The target was an SsgA family sporulation/cell division regulator from Streptomyces.

Target sequence: MSPAVEQPVEESVEQPPGQLVEQPAKARLITDAPQSRPVTVTLRHDGADPGTVRIAFPPEVSADGDEVVWAFARTLLETGLRQPAGDDGDDVQVWPCGRAQTVMEFHSPDGVAVVQFDSAPLRRFLASTYAREERAEGGLVHRA

Starting minibinder sequence: MKKFNLTEEQIHKYIKKLIEYKARLKKKGISSSEANYLEENIFYEIKDSDEFEKALNKLKKKVGEPVKVKYLFFLNN

Structure prediction before any mutation:
């Protein structure tokens, strides 16, 4: 008998494939050192939870070696690209830094993770989330 | 076109200074709206390091010395 049982493990089956937006983004982690740490994060948006954006940080900048994901309001990112956004009680603050850069602050009891991004990729990511929603919304109406 | 953009080292330095001044503002009980106004006026309009230094000096005179902040080198889950 041939033992050719090669079945990949599939985890998620409930989400429509066309609603997920994932985009790598180069960033820099601001630290106490004179130089920032370059890091590539993953920007994520799931059309099933349209008001939320997620930023996934890779294991090399994680204290426990696991991916670290921050979730926050899409509107917070959208506003923060134009003017400082977030309240004193919010764990996430977003603000433009000059014409081409955006800063995000992720507050915790242990301190603050400060991450610098180019603004243009963030704008393109947001645009992609809205464009993907528009196509999915049109498809749903067409099916109804 | 360098005069329209800051270098990476300058951006790094000035981001830290503004975050430290925001911490000063929080210690003084200054509202989020006032803190946001200071950030917007300093960063959005400034094109070179001389203008940044002038803006930071004005901020220092207005609100006092910046407050040290713990920057995370590793993120936590």
């Amino acid at each position: 008998m041939s033992p050719a049982v090669e079945q990949p493990v599939e985890e998620s089956v409930e989400q429509p494939p066309g609603q997920l937006v994932e985009q790598p983004a180069k960033a820099r982690l601001i630290t106490d050192a004179p130089q920032s740490r370059p890091v590539t994060v993953t920007l994520r948006h799931d059309g099933a939870d349209p008001g939320t954006v997620r930023i996934a940080f890779p294991p090399e900048v994680s204290a426990d070696g696991d991916e670290v994901v921050w979730a926050f309001a899409r509107t917070l990112l959208e506003t923060g690209l134009r003017q400082p956004a977030g309240d004193d009680g919010d764990d996430v603050q977003v603000w433009p830094c000059g014409r081409a850069q955006t800063v995000m602050e992720f507050h915790s009891p242990d301190g603050v993770a400060v991450v610098q991004f180019d603004s243009a990729p963030l704008r393109r990511f947001l645009a992609s989330t809205y464009a993907r929603e528009e196509r999915a919304e049109g498809g749903l109406v067409h099916r109804a | 076109m360098k005069k329209f953009n800051l270098t990476e080292e300058q951006i790094h330095k000035y981001i830290k200074k503004l975050i430290e001044y925001k911490a000063r503002l929080k210690k003084k009980g200054i509202s989020s709206s006032e803190a946001n106004y200071l950030e917007e006026n300093i960063f959005y309009e400034i094109k070179d390091s001389d203008e940044f230094e002038k803006a930071l000096n004005k901020l220092k005179k207005k609100v006092g010395e910046p407050v040290k902040v713990k920057y995370l080198f590793f993120l936590n889950n």

All structures and binding changes described here were computed by a model, and none was measured.

## Mutant 1

F43M was modeled in the binder and appeared to enhance binding. In helix 2, methionine packed against target W95 and C97, as phenylalanine had. Its flexible chain may have fitted this surface more easily, although the unchanged partners left the cause uncertain. Nearby, binder E39 gained a hydrogen bond to target W95. This mutant became the current lead.

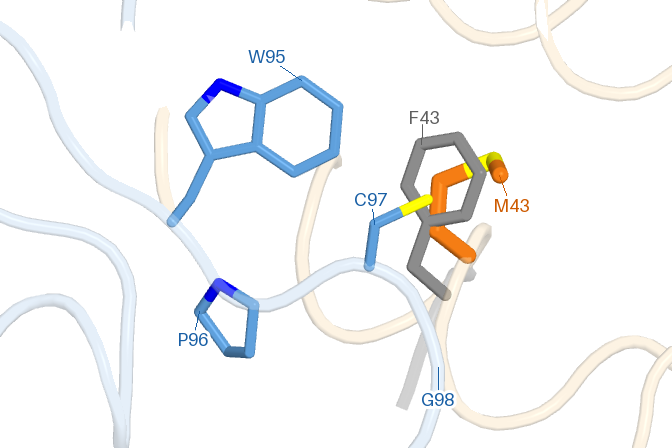
F43M beside target W95, P96, C97 and G98, with the old side chain in gray, the new one in orange and target residues in blue. Dashes in these pictures mark polar contacts in a single prediction; the text follows the consensus of the predictions, so the two can differ.

## Mutant 2

Introducing Y44F, K70Y and L75V gave looser predicted binding, and the lead was retained. Binder L75, in the C-terminal loop, had occupied a hydrophobic pocket of target L29, F57, V61, V68 and A113, with backbone hydrogen bonds to V61 and A63. The shorter valine kept only the F57 contact, a plausible cause of the decline. Binder position 44 remained peripheral, and Y70 preserved the backbone bond to target V112.

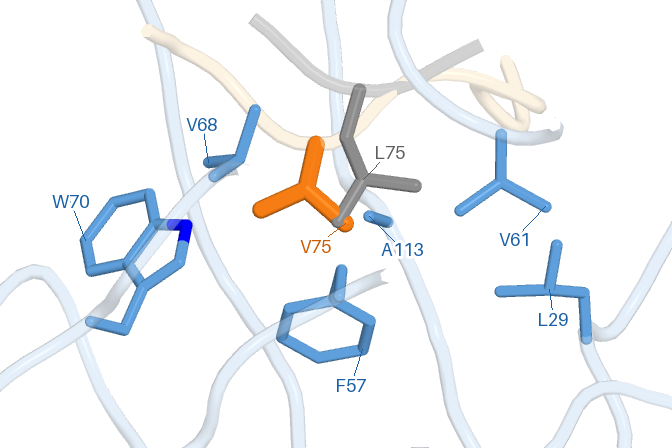
L75V with target L29, F57, V61, V68, W70 and A113.

## Mutant 3

With K16F, F74E and N77Y, the binder was likely far poorer than the current lead, and the mutations were dropped. In helix 1, F16 rested on target T31 and D32 but lost lysine's I30 packing and hydrogen bond to the T31 backbone. In the binder's tail, E74 gave up the ring's packing on target V61, S62 and A63, while Y77 found no stable partner. The losses at 16 and 74 could both have contributed.

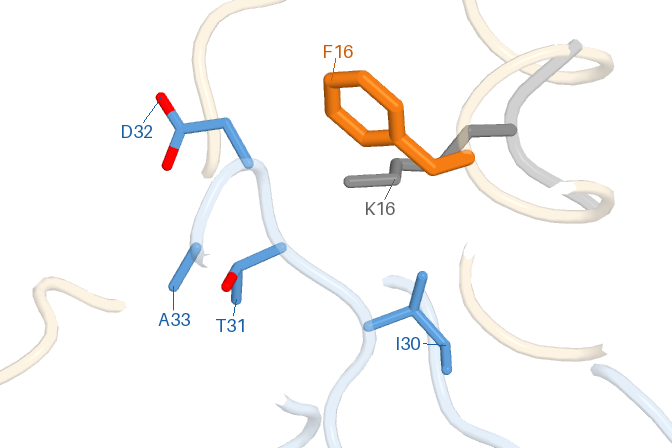
K16F with target I30, T31, D32 and A33.

## Mutant 4

Modeling E8Q appeared to leave binding unaffected, so the lead stood. In helix 1, glutamine lost the salt bridge to target R28 but still packed against it and added a hydrogen bond to target Q116. A negative charge therefore seemed dispensable here.

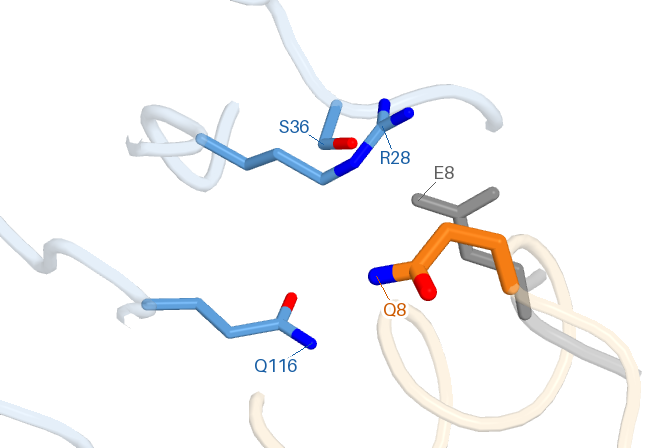
E8Q with target R28, S36 and Q116.

## Mutant 5

Introducing L75I gave steady predicted binding and did not displace the lead. Isoleucine lost the packing on target V61 and V68 but still reached L29, F57 and A113, and it kept the backbone bonds to V61 and A63. The pocket apparently accepted different branching in a side chain of leucine's size.

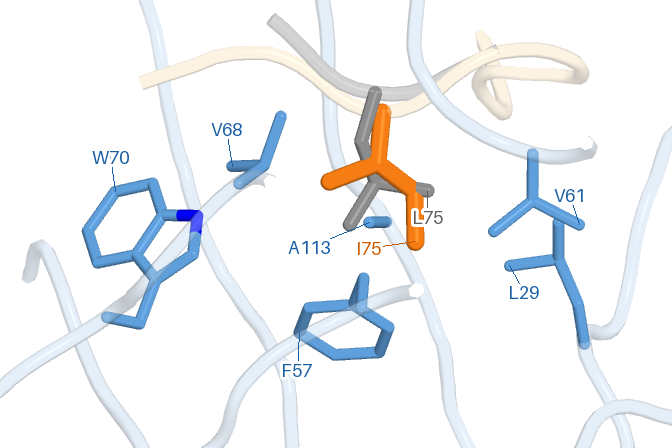
L75I with target L29, F57, V61, V68, W70 and A113.

## Mutant 6

The I11Y, Y44S and F73Q binder was likely on par with the current lead and was not adopted. In helix 1, Y11 turned marginal contacts into packing on target C97 and Q116 and bonded to the C97 backbone. Binder S44 lost tyrosine's faint contact with target G98 and R99. In the tail, Q73 stopped packing on target R37 but kept its backbone bond to R37 and its contact with T31. Gains and losses may have cancelled.

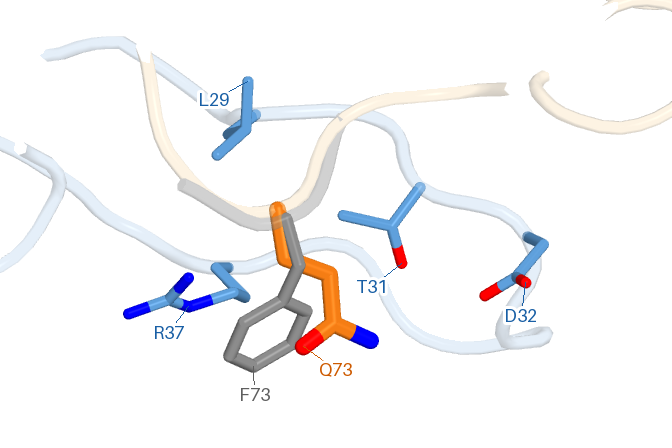
F73Q with target L29, T31, D32 and R37.

## Mutant 7

K2S, I19V and Y44K were modeled together and appeared to impair binding severely, so they were discarded. Binder I19, in helix 1, had packed on target E105 and V114, whereas the shorter valine made no stable contact. Neither binder S2 nor K44 engaged the target, though their predecessors had contributed little or nothing. The pose shifted, and binder I15 and K16 left target I30. Shortening I19 may have unseated the helix, but this mutation was not tested alone.

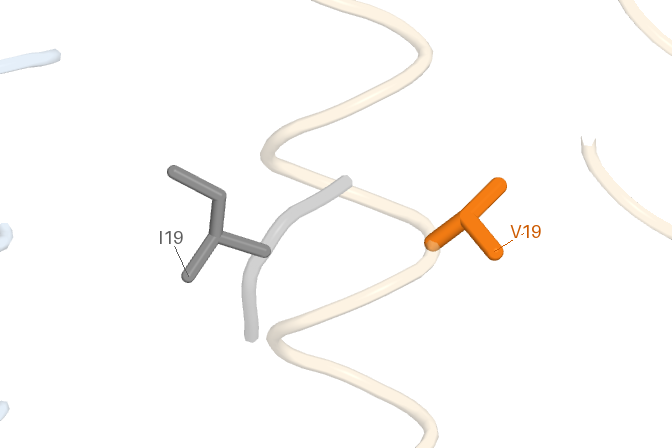
I19V, with the old binder laid onto the new pose and no target residue near enough to draw.

## Mutant 8

Introducing Y44T, V69E and F73W gave much looser predicted binding, and the lead was kept. The model could not place this binder reliably, so its contacts were unknown. In the lead, binder Y44 had only grazed the target, V69 had packed on target V112, and F73 had lain against target T31 and R37. A charge beside the nonpolar V112 or a bulkier ring at 73 might have disturbed the tail.

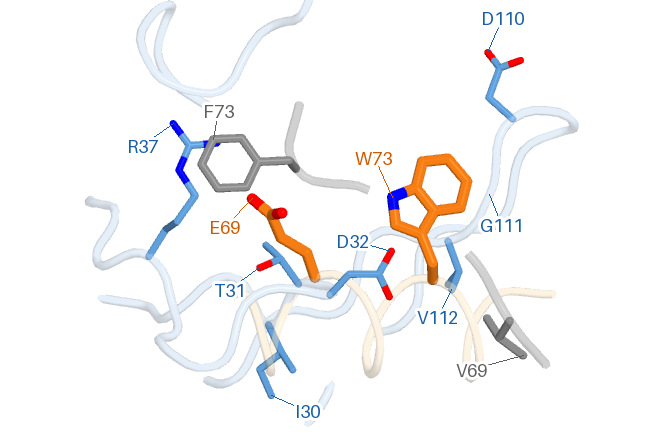
F73W and V69E laid onto the earlier design's pose, with target I30, T31, D32, R37 and V112.

## Mutant 9

With E8R, K22P and L75M, the binder was likely far poorer than the current lead and was rejected. No dependable pose emerged. Binder E8 had paired with target R28, which arginine could repel. Binder K22 had bonded to target Q93 and E105, and proline would remove those bonds and could distort helix 1. The effect of methionine in the L75 pocket could not be separated from these.

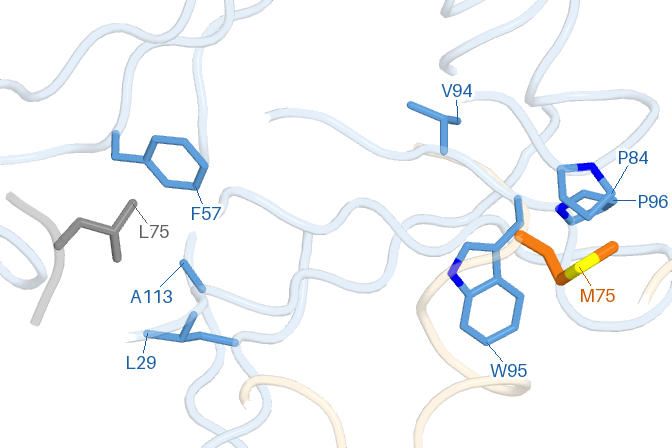
L75M laid onto the earlier design's pose, with target residues including L29, F57, W95 and A113.

## Mutant 10

S33L, E40F and Y71F were modeled together and appeared to enhance binding. In helix 2, serine had lacked a stable partner, whereas L33 packed on target P84, A85 and D87 and made a backbone bond to D87. Binder F40 kept the contact with target P84 and added P96, consistent with the good fit of aromatic rings against prolines. In the tail, F71 stayed on target T31, D32 and V114 and exchanged V112 for I30. Greater nonpolar coverage probably helped, and all three mutations entered the current lead.

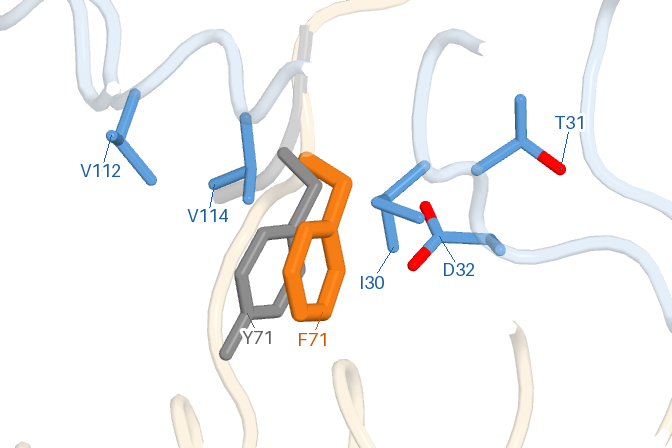
Y71F with target I30, T31, D32, V112 and V114.

## Mutant 11

Introducing I11V, I15N and K26M, all in helix 1, gave much looser predicted binding, and none was retained. Binder I15 had packed on target I30, C97, V103 and Q116, but asparagine offered only a hydrogen bond to Q116. A polar group on this largely hydrophobic patch was the most plausible liability. Binder M26 also lost a salt bridge to target D88, while position 11 stayed marginal.

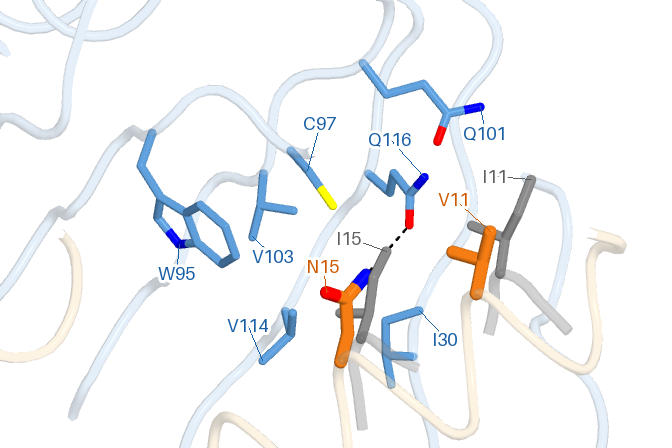
I15N and I11V with target residues including I30, W95, C97, V103 and Q116.

## Mutant 12

The V69P, L72F and N76L binder was likely on par with the current lead, which remained in place. In the tail, P69 packed on target V112, and F72 kept leucine's contacts while reaching target W70, F106 and S108. However, binder L76 lost a hydrogen bond to target D110, and binder F71 came away from target I30, T31 and D32. These losses may have offset the larger ring's added packing.

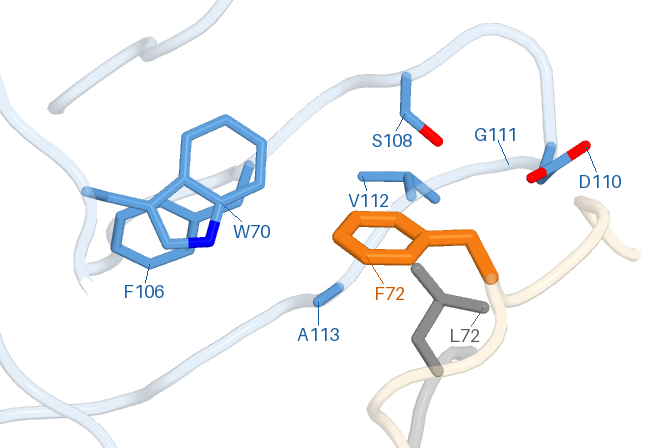
L72F with target W70, F106, S108 and D110 to A113, the old binder being laid onto the new pose.

## Mutant 13

Modeling E39R appeared to impair binding, and it was not kept. In helix 2, glutamate had only brushed target W95, whereas arginine packed on it and formed a salt bridge with target E105. Binder K22 lost its own bridge to E105, suggesting that the arginine had merely taken over an existing partner. Binder K16 and S32 also lost hydrogen bonds.

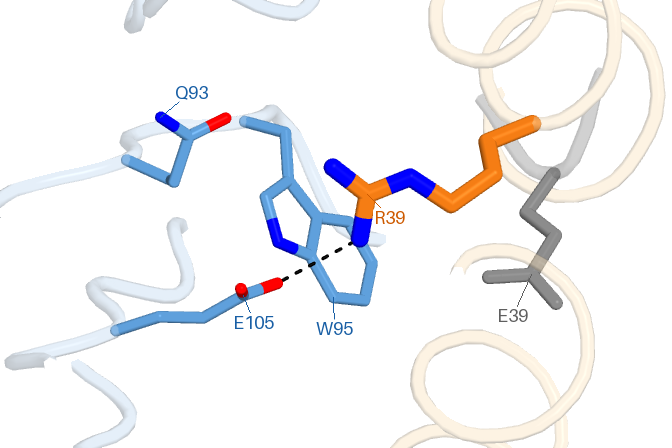
E39R with target Q93, W95 and E105.

## Mutant 14

Introducing F4Y, N36S and F74Y gave tighter predicted binding. Near the binder's N-terminus, Y4 made slight new contact with target C97 and G98. In helix 2, S36 kept the packing on target P84 but lost W95 and a hydrogen bond to Q93. Binder Y74 covered target V61, S62 and A63 as before. These contacts did not explain the gain, though binder H12 also shifted to bond with target S36 and Q116. The mutant became the current lead.

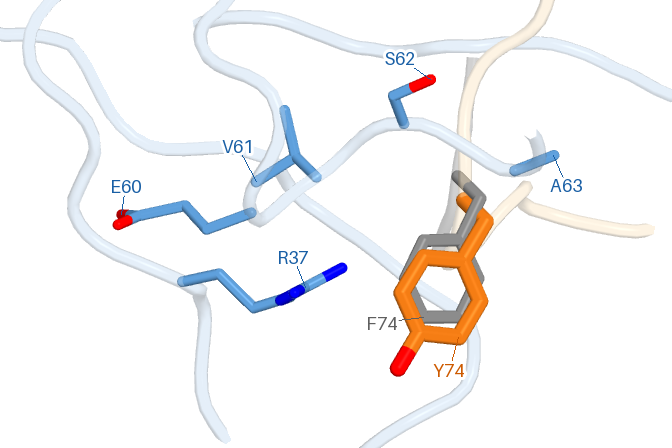
F74Y with target R37, E60, V61, S62 and A63.

## Mutant 15

With E8D, the binder was likely on par with the current lead, which was retained. The shorter aspartate lost the salt bridge to target R28 and had no stable contact. As with E8Q, the bridge appeared to contribute little.

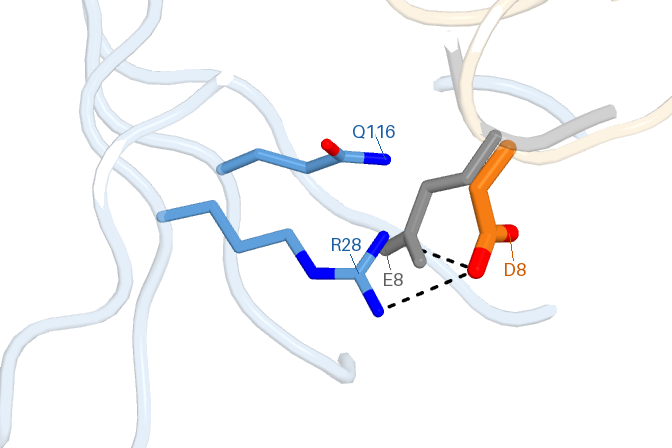
E8D with target R28 and Q116.

## Mutant 16

K2Q, F73Y and N77R were modeled together and appeared to leave binding unaffected, so the lead stood. Binder Q2 loosened the contact with target R99, and Y73 kept target T31 and R37 but lost A33. Binder R77 traded target V68 and bonds to the E67 and V69 backbone for W70 packing and a salt bridge with D91. Both chain ends seemed able to accommodate other polar residues.

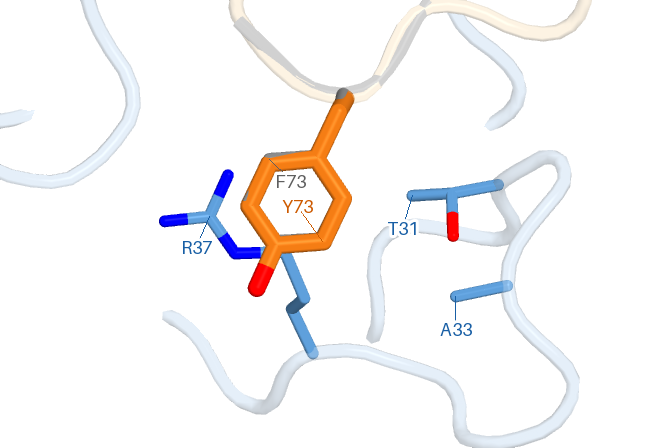
F73Y with target T31, A33 and R37.

## Mutant 17

Introducing K22R, F40P and L75M gave looser predicted binding, and they were not adopted. Binder R22 kept the bridge to target E105 but exchanged the Q93 hydrogen bond for W95 packing. Binder P40 lost target P84 and P96 and may have strained helix 2. Binder M75 stayed in the pocket with its backbone bonds intact, trading target L29, V61 and W70 for F106 and A113. The proline was a plausible cause, though not an isolated one.

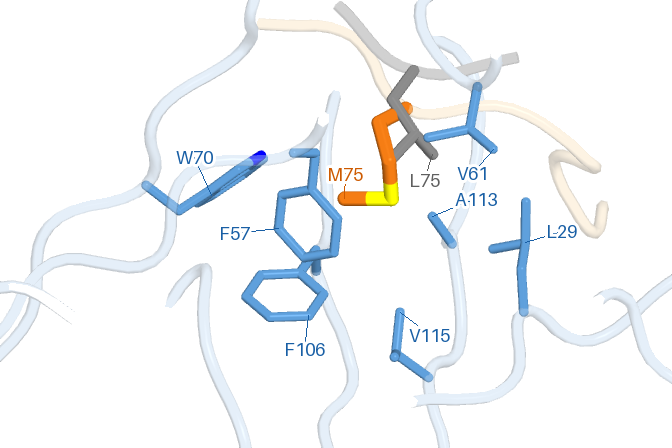
L75M with target residues including L29, F57, V61, W70, F106 and A113.

## Final design and target preferences

The best design was mutant 14, which carried F4Y, S33L, N36S, E40F, F43M, Y71F and F74Y. It was predicted to bind far better than the starting binder, with a confidently modeled interface.

Final sequence: MKKYNLTEEQIHKYIKKLIEYKARLKKKGISSLEASYLEFNIMYEIKDSDEFEKALNKLKKKVGEPVKVKFLFYLNN

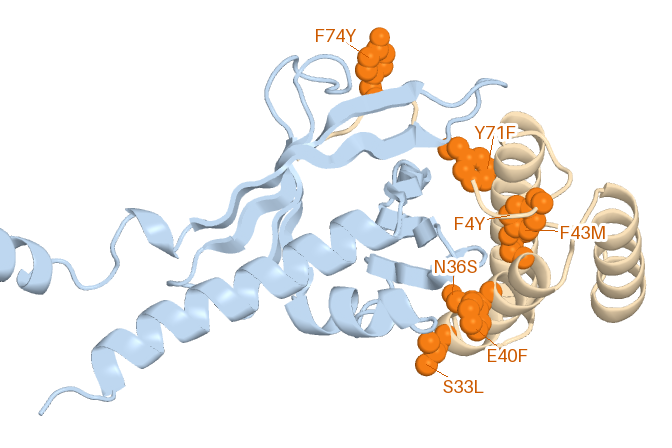
The final complex, with the target in pale blue, the binder in pale orange and side chains that differ from the start as orange spheres.

On helix 1, the predictions favored hydrophobic binder residues at 15 and 19, covering target I30, W95, C97, V103 and V114, and lysine at 22, paired with target E105. On helix 2, they favored methionine at 43 against target W95 and C97, the only gain traced to a single mutation, and nonpolar residues at 33 and 40 around target P84 and P96.

In the binder's tail, the predictions favored leucine or isoleucine at 75, in the pocket around target L29 and F57, and an aromatic ring at 74, over target V61 to A63. Backbone bonds from binder 70 and 72 to target V112, and from 75 to target V61 and A63, held this segment in the models. Position 8 tolerated glutamine or aspartate, and 73 tolerated glutamine or tyrosine.

The predictions disfavored arginine at binder position 39. With less certainty, because the mutations came in groups, they also disfavored a polar residue at 15, valine at 19 or 75, glutamate at 69 or 74, and proline within either helix.